# Editing a nanobody against a DUF4351 domain-containing protein

The starting design was a 123-residue nanobody (VHH) set against a helical surface of a DUF4351 domain-containing protein from Oscillatoriales. Every structure and every effect on binding described here came from computation, with no experiment behind it.

Target: MPFMTSFEIDGRLKSSRESVIAVLETRFGSVPDACQEQVNRLEDLTLLQQLLKQAVTVASIAAFEEILADI

Starting nanobody: QVQLQESGGGLVQAGDSLRLSCAASGRIISIILMGWFRQAPGKEREFVAASDDTPDYADSVKGRFTISRNNAKNTVYLQMNSLKPEDTAVYYCVALVTYYDDDSGYDKIGLYWGQGTQVTVSS

Numbering is sequential along each chain, with no antibody scheme. Residues belong to the nanobody unless marked as the target's.

In CDR1, Ile32 and Leu33 rested against target Lys53, which also formed a salt bridge with Asp52 of CDR2. In CDR3, Leu96 met target Leu52 and Val56, Tyr106 met target Phe7, Ile109 met target Ser19 and Leu52, and Leu111 met target Val23. The framework took part too, with Phe37 on target Arg27 and Val56, Phe47 on target Thr57, and Trp113 on target Thr26.

Each design was built from and compared with the incumbent, the best design up to that point.

## 1. Position 107

The edit was glutamate in place of Asp107, a CDR3 residue that grazed target Ser15. The design ranked about the same and was not kept. Glu107 reached target Arg12 to form a salt bridge, but exposed charge pairs compete with water, which may explain the lack of benefit.

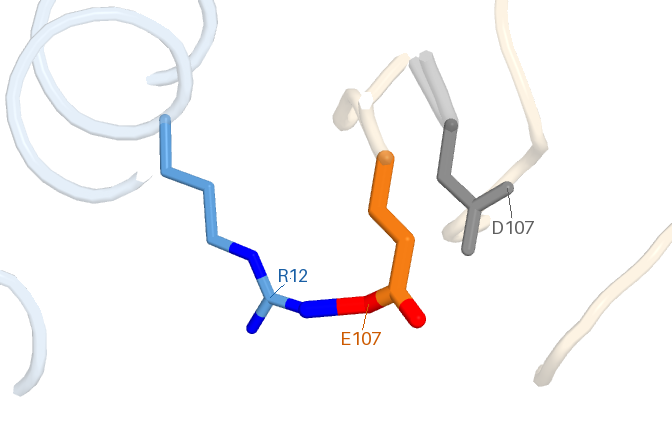
Glutamate in place of Asp107 near target Arg12, with the old side chain gray, the new one orange and target residues blue. Only one of the repeated predictions is pictured each time, with dashes for its possible hydrogen bonds; some don't hold up in repeat predictions, and the text doesn't count them.

## 2. Position 33

Glycine went in place of Leu33, which lay against target Lys53. Predicted affinity decreased sharply, and no reliable binding arrangement emerged. Glycine removes the side chain and loosens the backbone, so both packing and the shape of CDR1 may have suffered.

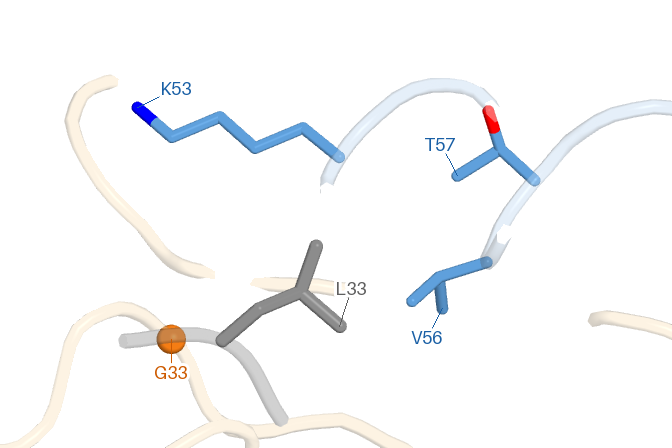
Glycine in place of Leu33, with target Lys53, Val56 and Thr57.

## 3. Positions 106 and 111

This design had aspartate in place of Tyr106 and arginine in place of Leu111, residues that touched target Phe7 and Val23 respectively. It ranked worse, and the model could not place it with confidence. Putting charges against nonpolar partners was plausibly costly, though neither edit can be blamed individually.

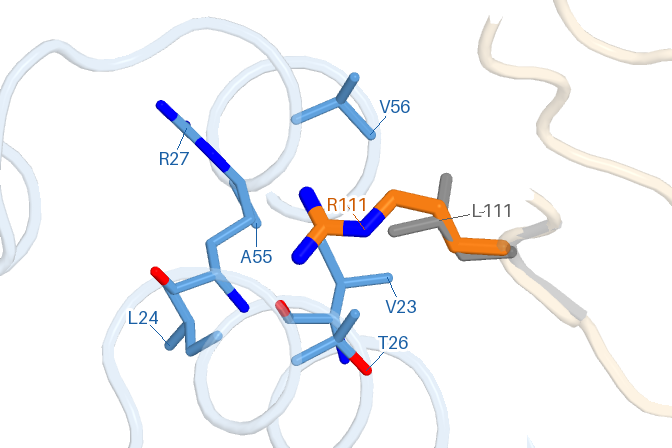
Arginine in place of Leu111, laid onto the earlier pose, with target Val23, Thr26, Arg27 and Val56.

## 4. Position 96

Isoleucine was tried in place of Leu96, which contacted target Leu52 and Val56. Predicted affinity was essentially unchanged, so the incumbent stayed. Ile96 held only target Leu52, and Ile109 lost its own contact with that residue. A branched hydrophobe of the same size was apparently an adequate substitute.

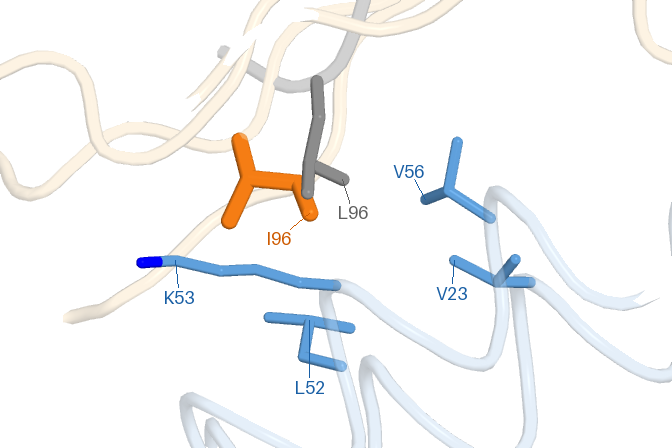
Isoleucine in place of Leu96, with target Val23, Leu52, Lys53 and Val56.

## 5. Position 111

Next came phenylalanine in place of Leu111, the neighbor of target Val23. This design was expected to be a stronger binder and became the incumbent. Phe111 kept target Val23 and also reached target Val56, suggesting that the broad ring covered nonpolar surface on both helices better than leucine could.

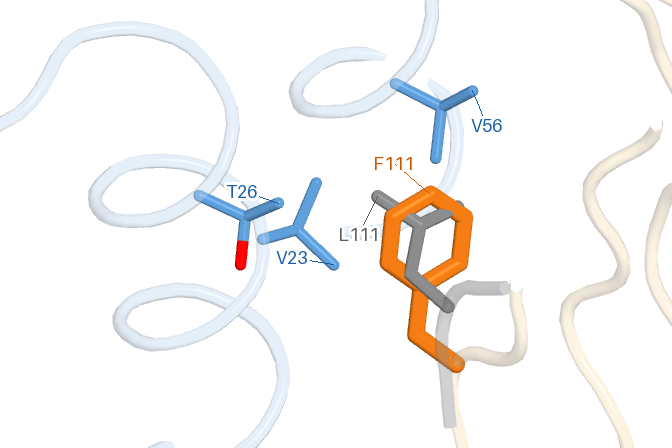
Phenylalanine in place of Leu111, with target Val23, Thr26 and Val56.

## 6. Position 109

The edit was phenylalanine in place of Ile109, which touched target Ser19 and Leu52 and made a backbone hydrogen bond to that serine. Predicted affinity increased, and Phe109 was carried forward alongside Phe111.

The ring gave up target Ser19 and settled against target Gln49 and Leu52, while Tyr106 gained a hydrogen bond to the backbone of target Gly11. Either the new packing or the adjustment of the loop could have helped.

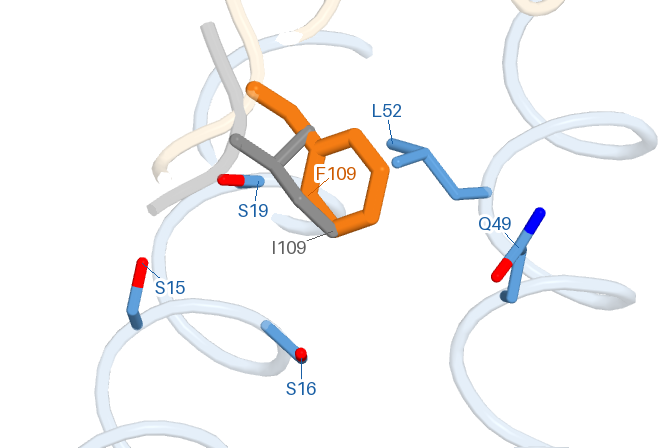
Phenylalanine in place of Ile109, with target Ser19, Gln49 and Leu52.

## 7. Position 30

Glutamate went in place of Ser30, a CDR1 residue with no consistent target contact. The result ranked worse. Glu30 found no partner either, while Tyr106 lost its bond to target Gly11 and Lys108 came away from target Ser15. Any effect was presumably indirect.

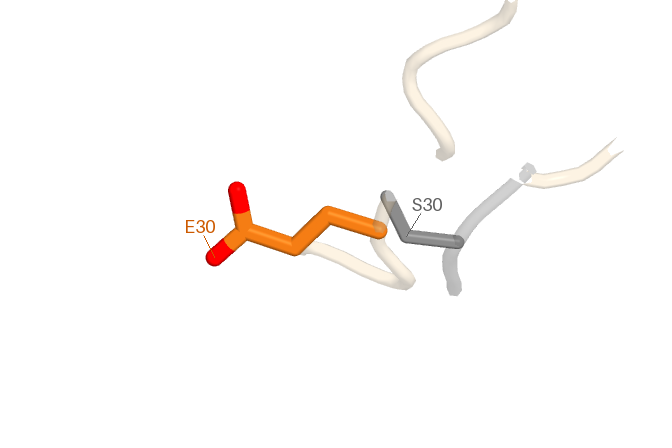
Glutamate in place of Ser30, with no target residue close enough to draw.

## 8. Position 53

This design put glutamate in place of Asp53, a CDR2 residue just brushing target Lys53. Predicted affinity held about level, and the edit was not adopted. Glu53 had no lasting contact, though Asp107 picked up a salt bridge with target Arg12. Either acid seemed acceptable at this fringe position.

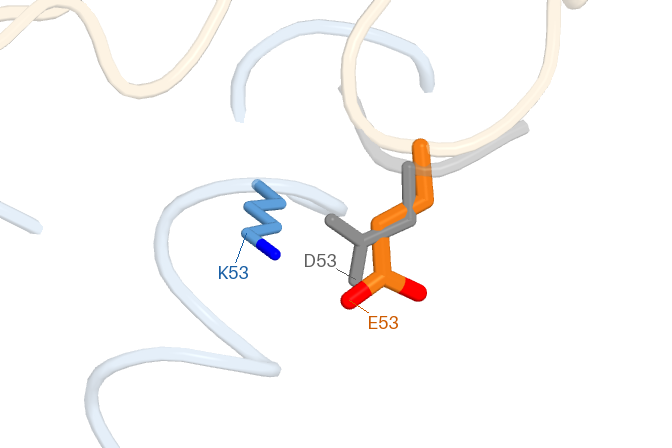
Glutamate in place of Asp53, with target Lys53.

## 9. Position 111

Leucine returned in place of Phe111, which spanned target Val23 and Val56. Predicted affinity was lower. Leu111 reached only target Val23, and although Phe109 gained a backbone hydrogen bond to target Ser19, Tyr106 lost its bond to target Gly11. This supported the idea that the ring's extra reach mattered.

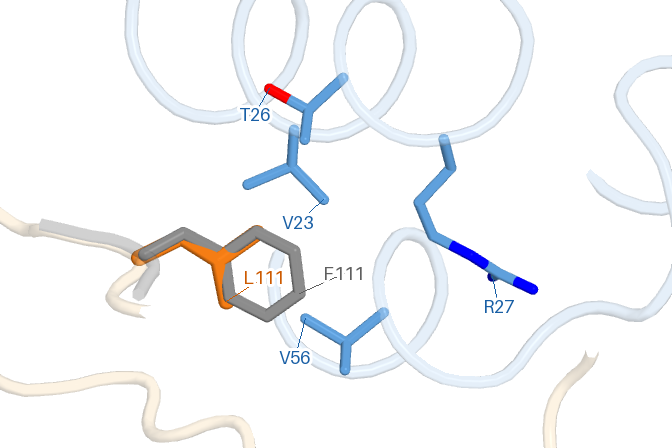
Leucine in place of Phe111, with target Val23, Thr26, Arg27 and Val56.

## 10. Positions 53 and 109

Glutamate in place of Asp53 was combined with valine in place of Phe109. The aspartate had skimmed target Lys53, and the ring had lain on target Gln49 and Leu52. The pair was expected to give a weaker binder.

Glu53 again had no partner. Val109 touched target Ser19 and Leu52, with a backbone hydrogen bond to the serine. Leu96 regained target Val56, and Tyr106 met target Glu8 but lost its bond to target Gly11. Since Glu53 alone had been neutral, shrinking residue 109 was the likelier cost in this setting.

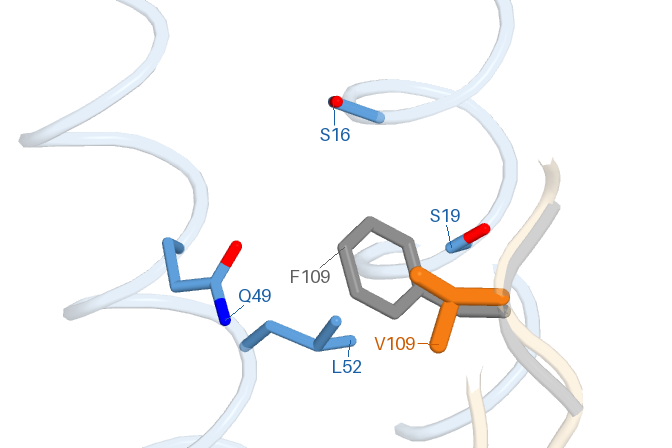
Valine in place of Phe109, with target Ser16, Ser19, Gln49 and Leu52.

## 11. Position 97

Alanine was tried in place of Val97, a CDR3 residue with no regular target partner. Predicted affinity decreased. Ala97 had none either, so the contacts did not explain the result. The valine may have helped support the loop.

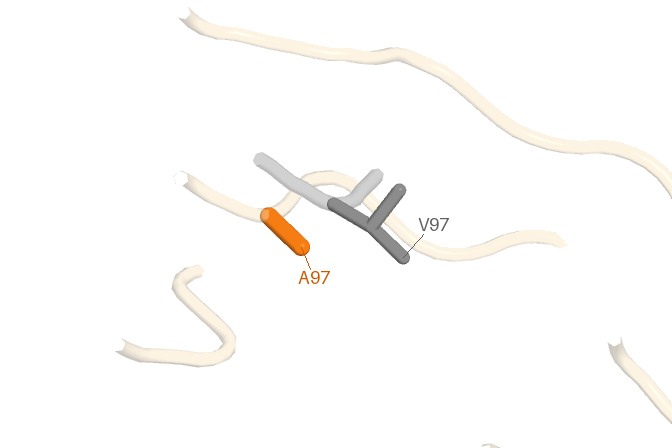
Alanine in place of Val97, with no target residue near enough to show.

## 12. Position 96

The edit was methionine in place of Leu96, which now touched target Leu52. The design ranked far worse. Met96 kept that contact, but Tyr106 moved from target Gly11 to target Phe7, and Asp107 paired with target Arg12. The longer, flexible side chain may have seated CDR3 less well than leucine or isoleucine, though the contacts hardly accounted for so large a drop.

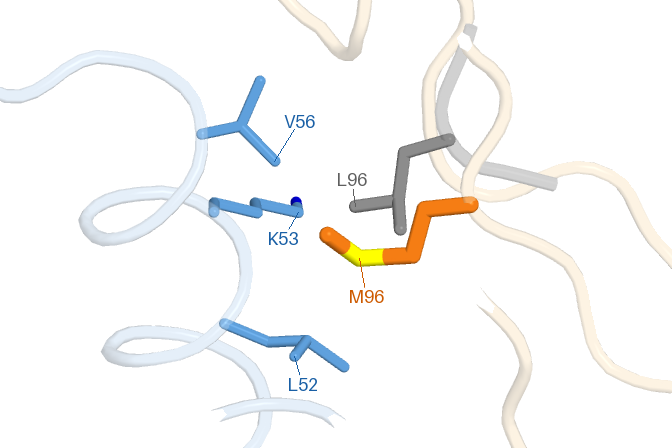
Methionine in place of Leu96, with target Leu52, Lys53 and Val56.

## 13. Position 53

Tryptophan went in place of Asp53, at the edge of target Lys53. Predicted affinity was much lower. Trp53 lay against target Lys53 and Gln54, but Tyr106 lost its bond to target Gly11 and Lys108 left target Ser15. Glutamate had been tolerated here, so added bulk or the loss of negative charge near the lysine may have been responsible.

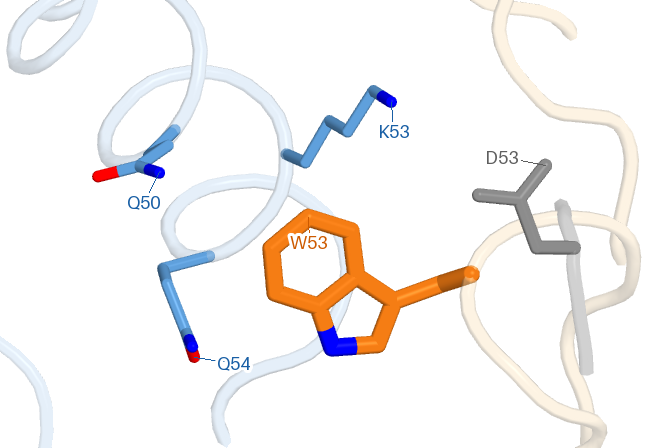
Tryptophan in place of Asp53, with the old binder laid onto the new pose and target Gln50, Lys53 and Gln54 drawn.

## 14. Positions 106 and 109

This design had arginine in place of Tyr106 and valine in place of Phe109. The tyrosine had rested on target Gly11 and hydrogen-bonded to its backbone, while the phenylalanine contacted target Gln49 and Leu52. Predicted affinity increased greatly, and both edits joined Phe111 in the new incumbent.

The nanobody shifted on the target. Val109 sat on target Ser19, and Arg106 lay near target Lys14, a like charge. CDR2 engaged target Lys53 more fully, through a hydrogen bond from Thr54 and a salt bridge from Asp56. Phe47 gained target Val56, while Phe111 left it to lie along target Ala22, Val23, Thr26 and Arg27. Ile32 and Lys108 lost their contacts with target Lys53 and Ser15 respectively.

The gain probably came from this reseating. Val109 had been part of a lower-ranked design when Tyr106 was present, so neither edit could take sole credit.

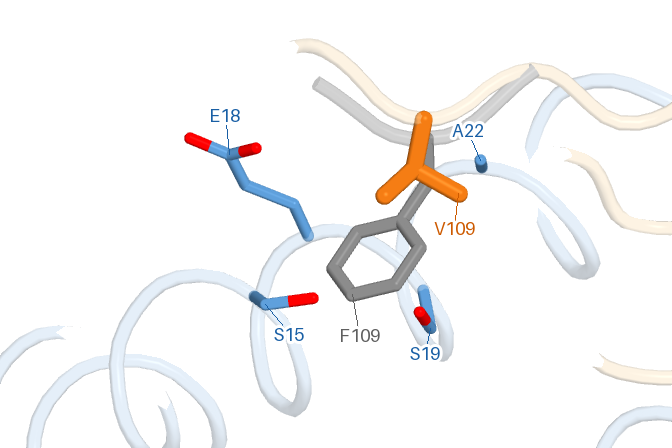
Valine in place of Phe109, with the old binder laid onto the new pose and target Ser15, Glu18, Ser19 and Ala22 drawn.

## 15. Position 109

Isoleucine was tried in place of Val109, which sat on target Ser19. This was expected to be a far weaker binder. Ile109 touched target Glu18 as well, but Asp56 lost its salt bridge to target Lys53, Thr54's bond to that lysine gave way to a backbone one, and Trp113 left target Thr26. In this pose, one extra carbon seemed enough to disturb distant contacts.

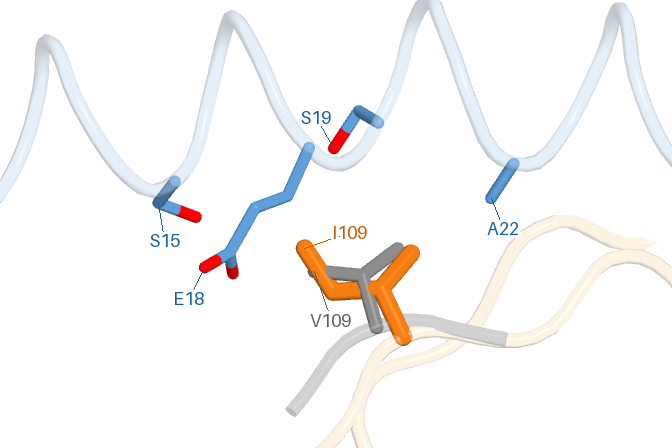
Isoleucine in place of Val109, with target Ser15, Glu18, Ser19 and Ala22.

## 16. Position 111

Leucine went in place of Phe111, now bedded on target Ala22, Val23, Thr26 and Arg27. Predicted affinity decreased steeply.

The pose moved, leaving Leu111 on target Thr26, Arg27 and Val56. Leu33 and Asp52 packed against target Lys53 and Leu96 reached target Val56, but Phe37 and Phe47 lost that valine and Thr54 lost its hydrogen bond. The ring likely helped hold the whole interface in position.

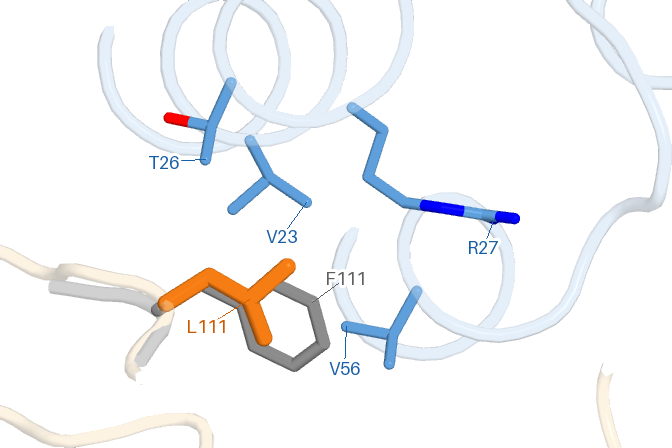
Leucine in place of Phe111, with the old binder laid onto the new pose and target Val23, Thr26, Arg27 and Val56 drawn.

## 17. Positions 52 and 96

The edits were asparagine in place of Asp52, which formed a salt bridge with target Lys53, and phenylalanine in place of Leu96, which contacted target Ser19, Val23 and Leu52. Together they ranked much worse.

The nanobody shifted, and Asn52 only grazed target Lys53 and Thr57. Phe96 added target Val56 and CDR1 returned to target Lys53, but Thr54 and Asp56 lost their bonds to the lysine and Val109 left target Ser19. Lost charge, added bulk or both could have been the cause.

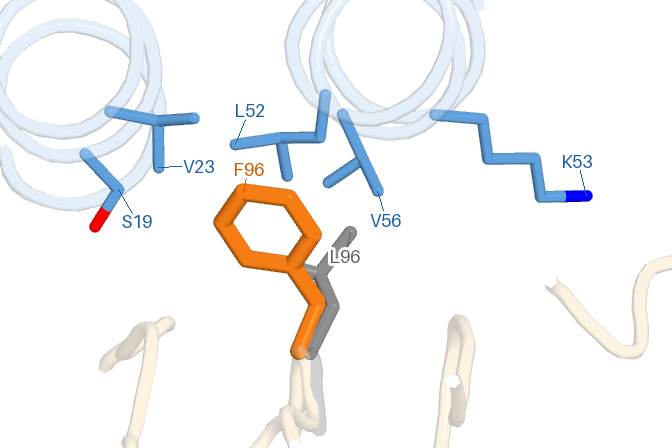
Phenylalanine in place of Leu96, with the old binder laid onto the new pose and target Ser19, Val23, Leu52, Lys53 and Val56 drawn.

## 18. Position 106

Serine was tried in place of Arg106, which lay close to target Lys14. Predicted affinity hardly moved, and the incumbent kept its arginine. Ser106 made no persistent contact. Arginine itself was thus dispensable, suggesting that removing the tyrosine had been what mattered at this position in design 14.

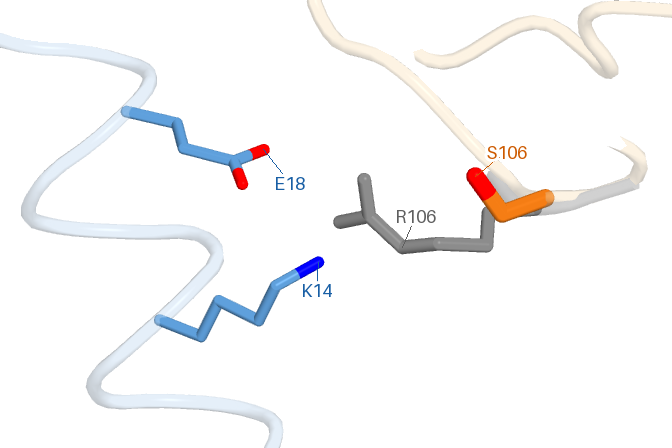
Serine in place of Arg106, with target Lys14 and Glu18.

## 19. Position 33

The edit was arginine in place of Leu33, now only lightly touching target Val56. Predicted affinity was far lower, and no dependable pose was found. A positive charge near target Lys53 may have been unfavorable, but glycine had also fared badly here, so the leucine may have had a structural role.

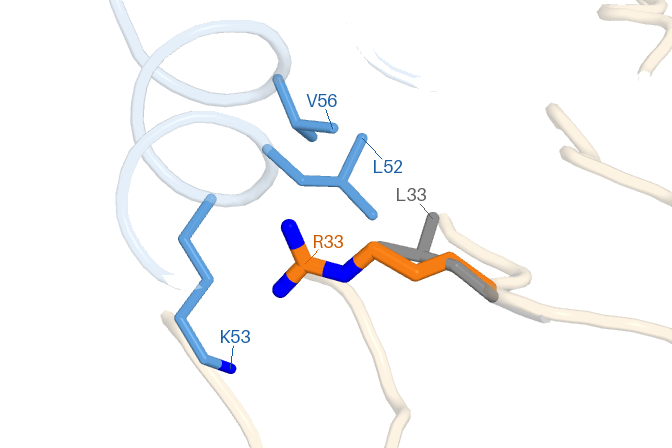
Arginine in place of Leu33, laid onto the earlier pose, with target Leu52, Lys53 and Val56.

## What the predictions favor

Design 14 was the best overall. It carried Arg106, Val109 and Phe111, ranked far better than the start, and had a confidently modelled interface.

Final nanobody: QVQLQESGGGLVQAGDSLRLSCAASGRIISIILMGWFRQAPGKEREFVAASDDTPDYADSVKGRFTISRNNAKNTVYLQMNSLKPEDTAVYYCVALVTYYDDDSGRDKVGFYWGQGTQVTVSS

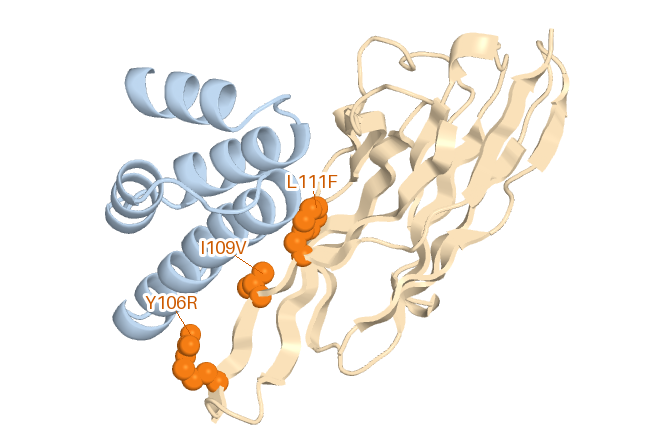
The whole final complex, with the target pale blue, the nanobody pale orange and the side chains that differ from the start as orange spheres.

The predictions favored hydrophobic coverage of the target's helices. Phenylalanine at 111, over target Ala22, Val23, Thr26 and Arg27, outranked leucine in every comparison. Position 96, against target Ser19, Val23 and Leu52, suited leucine, with isoleucine tolerated in the starting design. Framework Phe37, Phe47 and Trp113, never edited, covered target Thr26, Arg27, Val56 and Thr57.

Target Lys53 was the polar anchor, held by acidic Asp52 and Asp56 and a hydrogen bond from Thr54. The preferred size at 109 depended on the pose: phenylalanine suited the earlier one, while the final one favored valine against target Ser19. There, position 106 accepted arginine or serine.

The predictions argued against isoleucine at 109 in the final pose, methionine at 96, tryptophan at 53, and Asn52 combined with Phe96. They also favored leaving Ser30, Leu33 and Val97 alone, even though these made little or no contact with the target in the final design.